# Side-chain swaps in a minibinder against a DNA starvation protein

The target is the DNA starvation/stationary phase protection protein from Alphaproteobacteria.

Target sequence: MSVTKMVEPRDVDLPAKDRRALAKKVGQILQSTYELLLASQLVHWNVKGELFLPVHQLTEQHYESLFATLDILAERMRALGAEVPSEGATKSFSVSSRLDGSTMVKMVDQLIAMHEEAAKGARDVRIFSDEAEDPVTNDMLMDCLKFHEKAIWMLRAIVSK

Starting binder: MSEEFRAFLRQSRAQHRFLQRAYQALDDGDDDDDGLGLTLEQIQAIEALFLQETAAFLRRMMQ

In silico complex, binder last:
Amino acid sequence: MSVTKMVEPRDVDLPAKDRRALAKKVGQILQSTYELLLASQLVHWNVKGELFLPVHQLTEQHYESLFATLDILAERMRALGAEVPSEGATKSFSVSSRLDGSTMVKMVDQLIAMHEEAAKGARDVRIFSDEAEDPVTNDMLMDCLKFHEKAIWMLRAIVSK
Amino acid sequence: MSEEFRAFLRQSRAQHRFLQRAYQALDDGDDDDDGLGLTLEQIQAIEALFLQETAAFLRRMMQ
């Protein structure tokens, strides 16, 4: 005697067209978040040099935060009525081609560029969510933007003279 | 706030130089001087303390 899964709460009262567009855009942020998680792990494992300790620890705390963000974004996609693509997590992407492992500065500069790209994406989706009157997605993307901007600030300080 | 973070980075550089010198002195094992005052176990304990302090500071900065 089993009970089927409880009906998920209805979280979003928006037209279906808007929910579909929002879910697609949130999915793009989920993908960039996953890419940045992997890049942060690669730097965490490979960094060497004078600022090893701070870079090693900072990138660990960054990928832990990014991992938590993946769950939040995935749950939002489901609340908007979309399935999270199971195949997207298996696609190879060229994190190593974006990370030059020759020096700590180059690794960190590449992370900064990836955070800047992700921040741009979060700004664009936040604007769309505001236009679509979805304050929950707007707030989630604001949190992503704040995270990326702080990450950029700290990473730049590490590599500046 | 960048002054506090920059001071932290200066401290991190000094910690790195200290560890480099301490490990080198163990490897050389000669003459008099400060290298004779630290064992491998002591250097490793200091390194662990630096790691803990670094992690705590960065966790606070990220909150």

Every structure and binding effect described here is a computed prediction, and none has been measured.

## Step 1: F5->Y

Binder F5, in the first helix, rests against target W153, M154, A157 and I158. Once F5->Y is introduced, the predicted interaction weakens sharply, and the model can no longer place the binder reliably. The added hydroxyl may be hard to accommodate on this greasy patch with the rest of the binder unchanged.

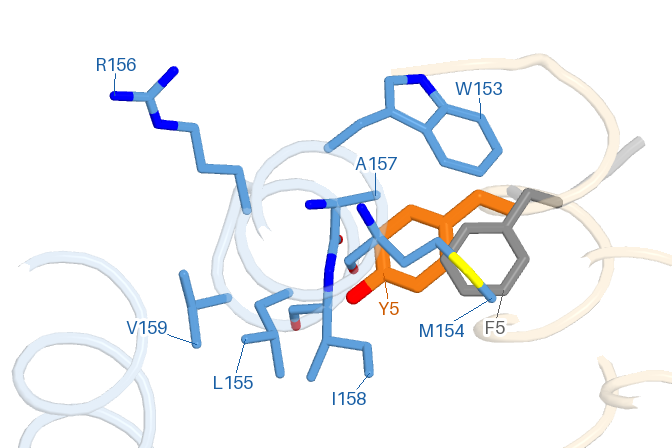
F5->Y overlaid on the earlier pose near target W153, M154, A157 and I158, with the old side chain gray, the new one orange and target residues blue. Only one of the repeated predictions is pictured each time, with dashes for its possible hydrogen bonds; the text goes by what most predictions agree on, which may be fewer bonds.

## Step 2: F50->L

Binder F50, in the second helix, only grazes target L53. Our model suggests that F50->L leaves recognition about the same, so the baseline stays. Leucine makes the same glancing contact, and the ring seems to add little.

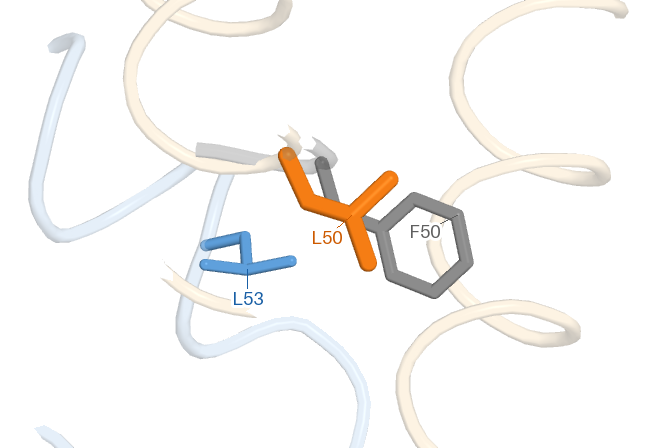
F50->L beside target L53.

## Step 3: L58->F

Binder L58 nestles among target P54, Q57 and L58. Under L58->F, predicted affinity drops steeply, and the docking becomes uncertain. Both side chains are hydrophobic, so shape is the likely problem: a rigid ring may not fit where branched leucine does.

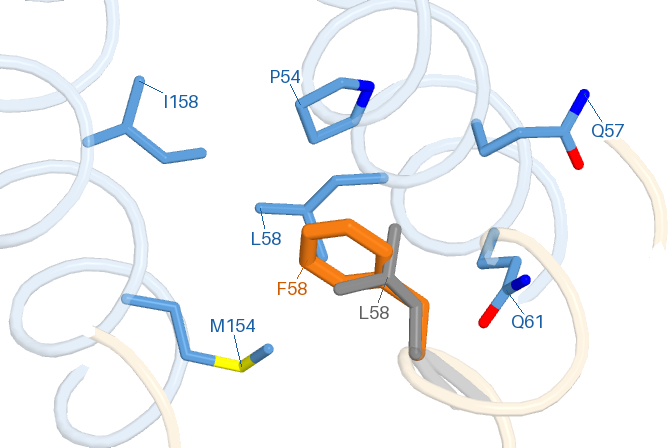
Binder L58->F overlaid on the earlier pose near target P54, Q57 and L58.

## Step 4: R13->L + A55->H + R59->T + Q63->R

Binder R13 lies against target L51 and forms a salt bridge with E50. Binder A55 touches target Q57, while backbone hydrogen bonds link A55 and R59 to target Q61, and Q63 to target K150.

This mutant looks like a step backward in the prediction, with no dependable binding mode. Losing the salt bridge could matter, as could putting arginine near target K150, but the effects cannot be separated.

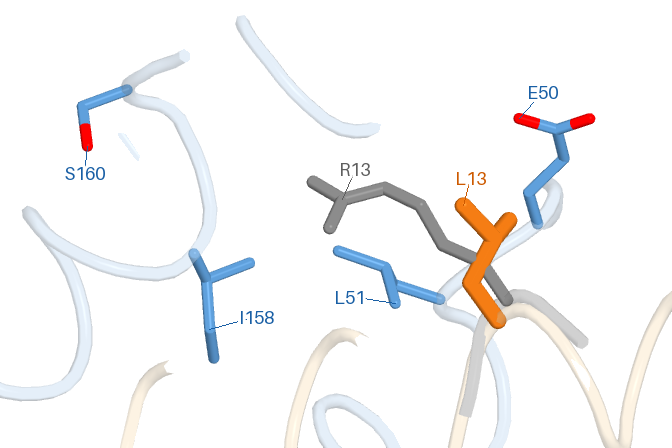
R13->L with target E50, L51 and I158.

## Step 5: S2->D + F5->Y + Q11->R + L58->N

Binder S2 brushes target W153, and Q11 has no lasting contact. F5 and L58 occupy the hydrophobic sites around target M154 and P54, respectively.

The predicted call is reduced binding, and the binder's placement is unresolved. F5->Y is already costly alone, and a polar asparagine probably replaces leucine poorly.

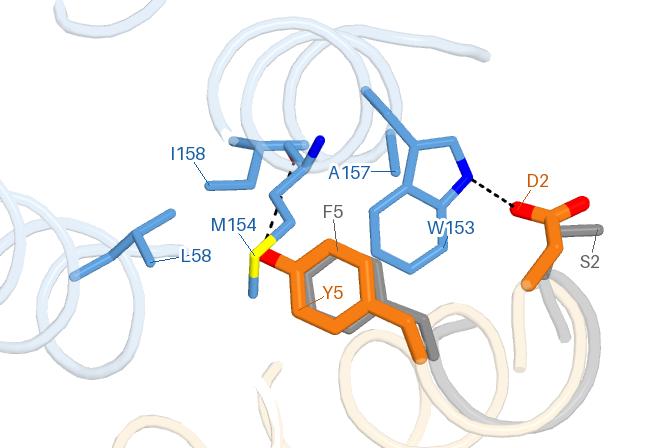
F5->Y and S2->D with target W153, M154, A157 and I158.

## Step 6: S2->H + L9->M + L58->T + M62->L

Besides S2 and L58, this changes binder L9, which touches target P54, A157 and I158, and binder M62, which reaches target L58, Q61, H62 and M154.

Once these swaps are in, the modelled interaction weakens greatly, leaving no trustworthy complex. Reshaping three nonpolar contacts at once may spoil the fit, though no single swap can be blamed.

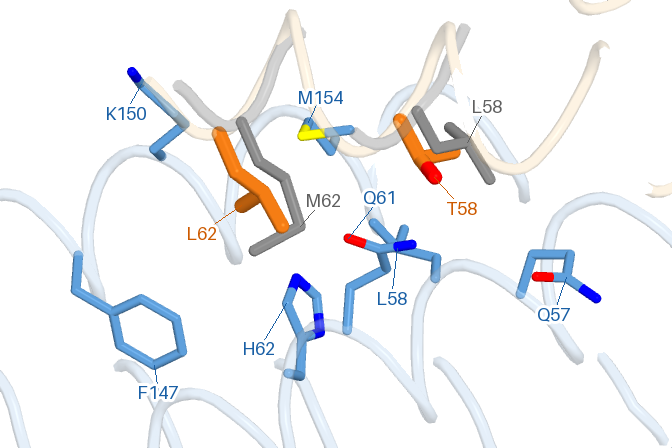
Binder M62->L and L58->T near target Q57, L58, Q61, H62 and M154.

## Step 7: F5->L + S12->I + R13->K + A55->H

Binder S12 sits against target P54 and A55 against Q57, while F5 covers the target's W153 patch and R13 pairs with its E50.

Our model suggests that this set severely hinders recognition, and it finds no convincing arrangement. Leucine may cover less of the patch, and isoleucine and histidine may crowd sites that held small residues.

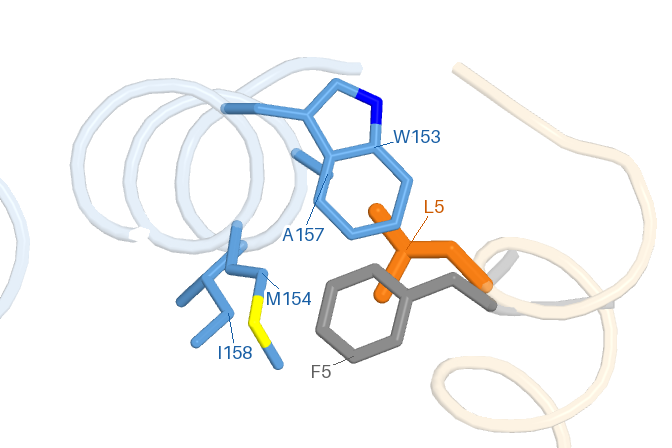
F5->L overlaid on the earlier pose near target W153, M154, A157 and I158.

## Step 8: H16->L + R17->F + L51->M + Q63->E

Binder H16 leans on the target's G49–E50 loop, and R17 forms a salt bridge with E50. Binder L51 touches target Q57, and Q63 has its backbone hydrogen bond with target K150.

Under these swaps, computed affinity falls a long way and the pose becomes unreliable. Two hydrophobic groups facing an acidic loop, with a salt bridge removed, are a plausible cause.

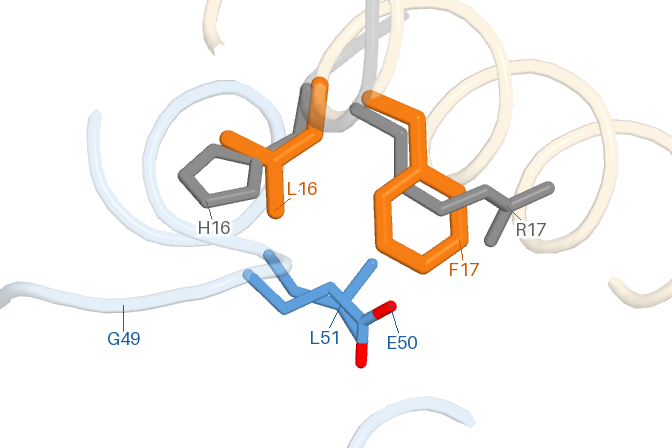
H16->L and R17->F overlaid on the earlier pose near target G49, E50 and L51.

## Step 9: F5->Y + H16->S + L51->M + R59->K

The baseline is still the starting binder, with F5 on the target's W153 patch, H16 at its G49–E50 loop, L51 on Q57 and R59 linked to Q61.

In the prediction, this mutant looks like an improvement, and it becomes the baseline. Binder Y5 keeps target W153, M154 and A157, lets go of I158, and hydrogen-bonds to the M154 backbone. Binder S16 hydrogen-bonds to the backbone of target E50 and L53. M51 makes only light contacts, and K59 retains the link to target Q61. Binder F50 now settles onto target L53, while F8 and T54 leave target P54.

The tyrosine that hurts alone is therefore acceptable in this company. Perhaps the smaller serine lets the helix shift so that both hydroxyls find partners, but no swap is isolated.

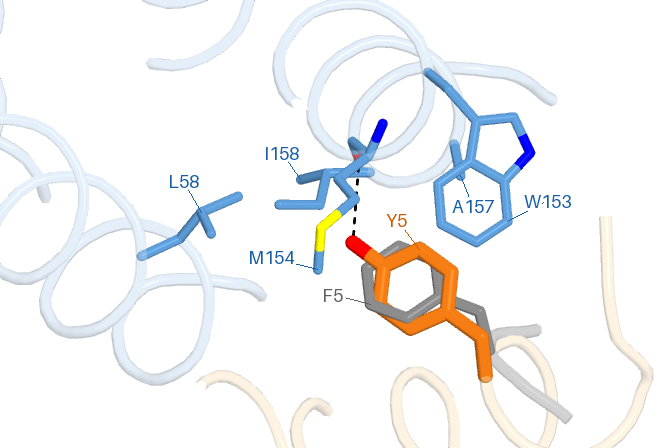
F5->Y with target L58, W153, M154, A157 and I158.

## Step 10: Y5->N + R13->G + Q20->M + T54->V

Binder Y5 and R13 hold the target's W153 patch and E50, respectively. Q20 skims the target's G49–E50 loop, and T54 touches its Q57.

The predicted call is much poorer binding, without a settled pose. The set removes an aromatic ring and a salt bridge, and glycine may also loosen the helix.

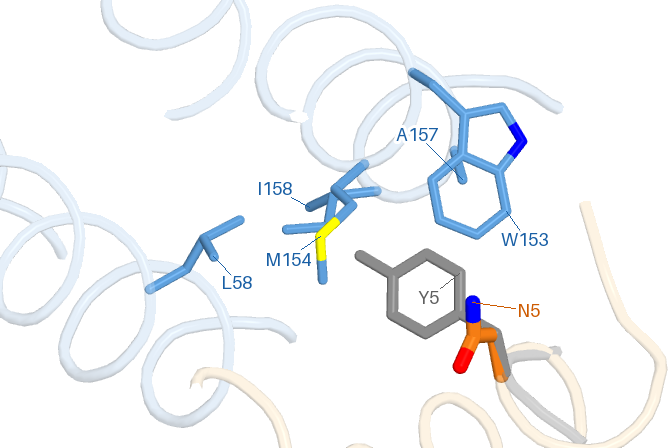
Y5->N overlaid on the earlier pose near target W153, M154 and A157.

## Step 11: S12->R + S16->Y + L58->Q + Q63->L

Binder S12 and L58 both touch target P54, S16 bonds to the target backbone, and Q63 now only brushes target K150.

Once these swaps are made, the predicted interaction weakens drastically and the binder has no clear seat. Large residues probably crowd both serine sites, and glutamine makes a hydrophobic contact polar.

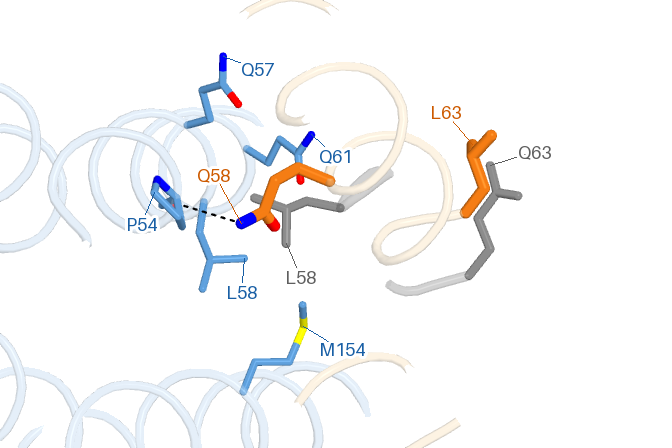
Binder L58->Q and Q63->L with target P54, Q57, L58 and Q61.

## Step 12: Q15->L + Q20->W + T54->Q + K59->Y

Binder Q15 and Q20 lightly touch target L53 and the G49–E50 loop, respectively. T54 meets target Q57, and K59 has the backbone link to target Q61.

Our model suggests that this combination hinders recognition, although it still yields a pose. Binder L15 stays marginal, W20 finds no steady partner, and Q54 touches target L53 and Q57. Binder M51 gains target F52 and a backbone hydrogen bond with Q57, and M62 gains target F147. However, binder positions 55 and 59 lose their hydrogen bonds with target Q61, and binder L9 and L58 leave target P54. The gains apparently do not cover the losses.

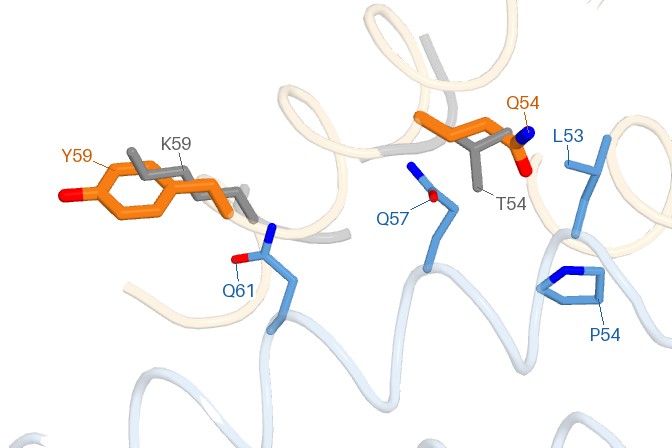
T54->Q and K59->Y with target L53, P54, Q57 and Q61.

## Step 13: S16->K + K59->R

Binder S16 bonds to the backbone of target E50 and L53, and K59 is linked to target Q61. Under this pair, predicted affinity plunges and the docking is uncertain. Arginine at 59 is compatible with the starting pose, so suspicion falls on lysine, which may be too long to replace serine despite the acidic E50 nearby.

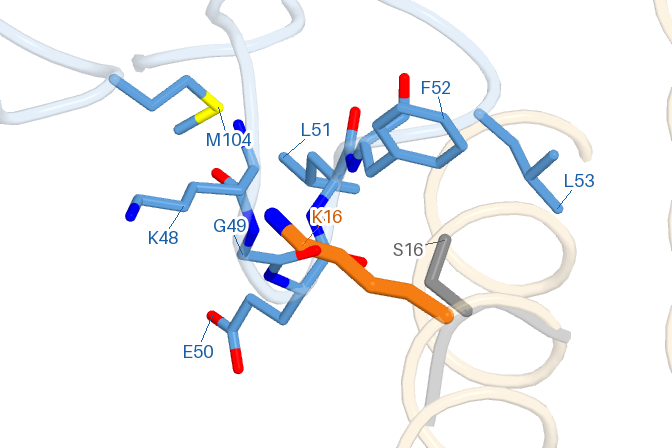
S16->K overlaid on the earlier pose near target G49, E50 and L53.

## Step 14: S16->D + K59->Y

The same two binder positions change, one facing the target's E50 loop and the other its Q61. The mutant looks like a big step backward in the model, which cannot position it with confidence. Y59 still allows a pose in step 12, so aspartate is the likelier cause. It brings negative charge toward target E50 and lacks serine's hydrogen-bond-donating hydroxyl.

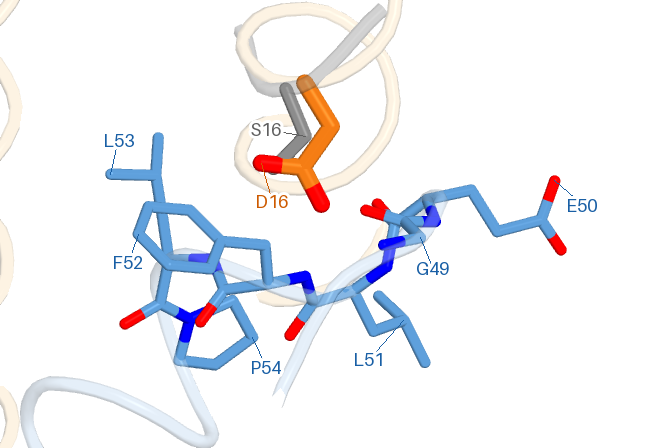
S16->D overlaid on the earlier pose near target G49, E50 and L53.

## Step 15: L49->E

Binder L49, in the second helix, makes no persistent contact with the target. The predicted call is enhanced binding, and L49->E joins the baseline.

E49 also stays clear of the target. Binder L9 and L58 lose target P54, and S16 loses its hydrogen bond to target E50, so the contacts do not explain the gain. Glutamate may simply suit an exposed helical position better.

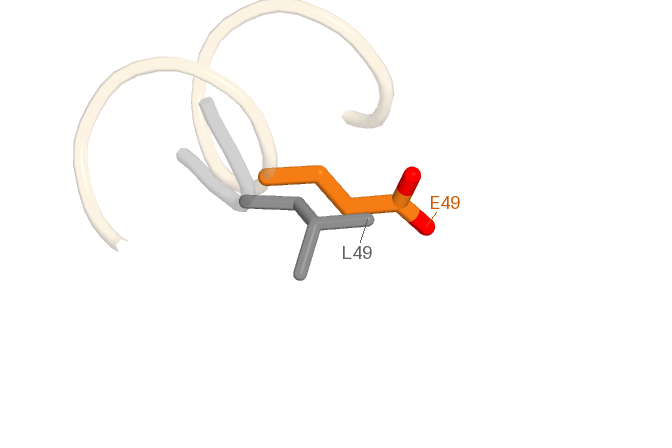
L49->E, with no target residue close enough to be drawn.

## Step 16: R6->Q + F50->L

Binder R6 has no regular target contact, and F50 rests on target L53. Once both swaps are introduced, the predicted interaction strengthens, and both are kept.

Binder Q6 just reaches target A157, and L50 keeps the contact with target L53. F50->L is neutral in step 2, which might point to R6->Q, but the background has since changed and the credit remains uncertain.

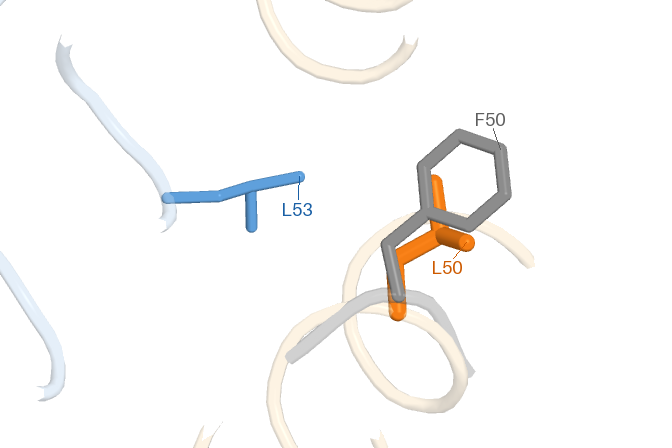
F50->L against target L53.

## The resulting design

The best design comes from step 16 and carries F5->Y + R6->Q + H16->S + L49->E + F50->L + L51->M + R59->K. It is predicted to bind far better than the start, with a confidently modelled interface.

Final binder: MSEEYQAFLRQSRAQSRFLQRAYQALDDGDDDDDGLGLTLEQIQAIEAELMQETAAFLKRMMQ

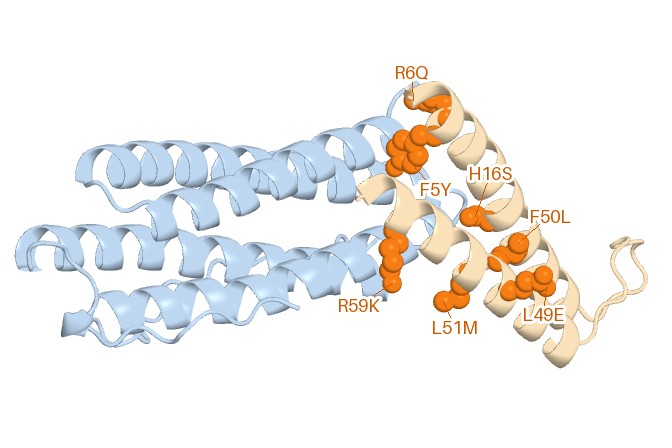
The whole final complex, with the target pale blue, the binder pale orange and side chains that differ from the start as orange spheres.

## What this target wants

The predictions favor hydrophobic cover for the target's W153–I158 patch, supplied by an aromatic residue at binder position 5 and leucine at 9. Tyrosine adds a backbone hydrogen bond, but is favored only alongside the other step 9 swaps.

Near the target's E50 loop, they favor small residues at binder 12 and 16, with serine at 16 bonding to the target L53 backbone. Arginines remain at binder 13 and 17. In the final model, R17 forms the salt bridge with target E50, while R13 touches target L51 and bonds to the I158 backbone.

On the binder's second helix, the favored residues are leucine at 58, against target Q57 and L58, and methionines at 61 and 62, against target W153 and M154 respectively. Binder 55 and 59 keep backbone links to target Q61, leucine at 50 suffices for target L53, and glutamate is preferred at the noncontacting position 49.

The predictions argue against replacing binder L58, making position 16 bulky or charged, or removing the arginines near the loop. Apart from L58->F, these warnings rest on combined swaps, so they are less certain for any one residue.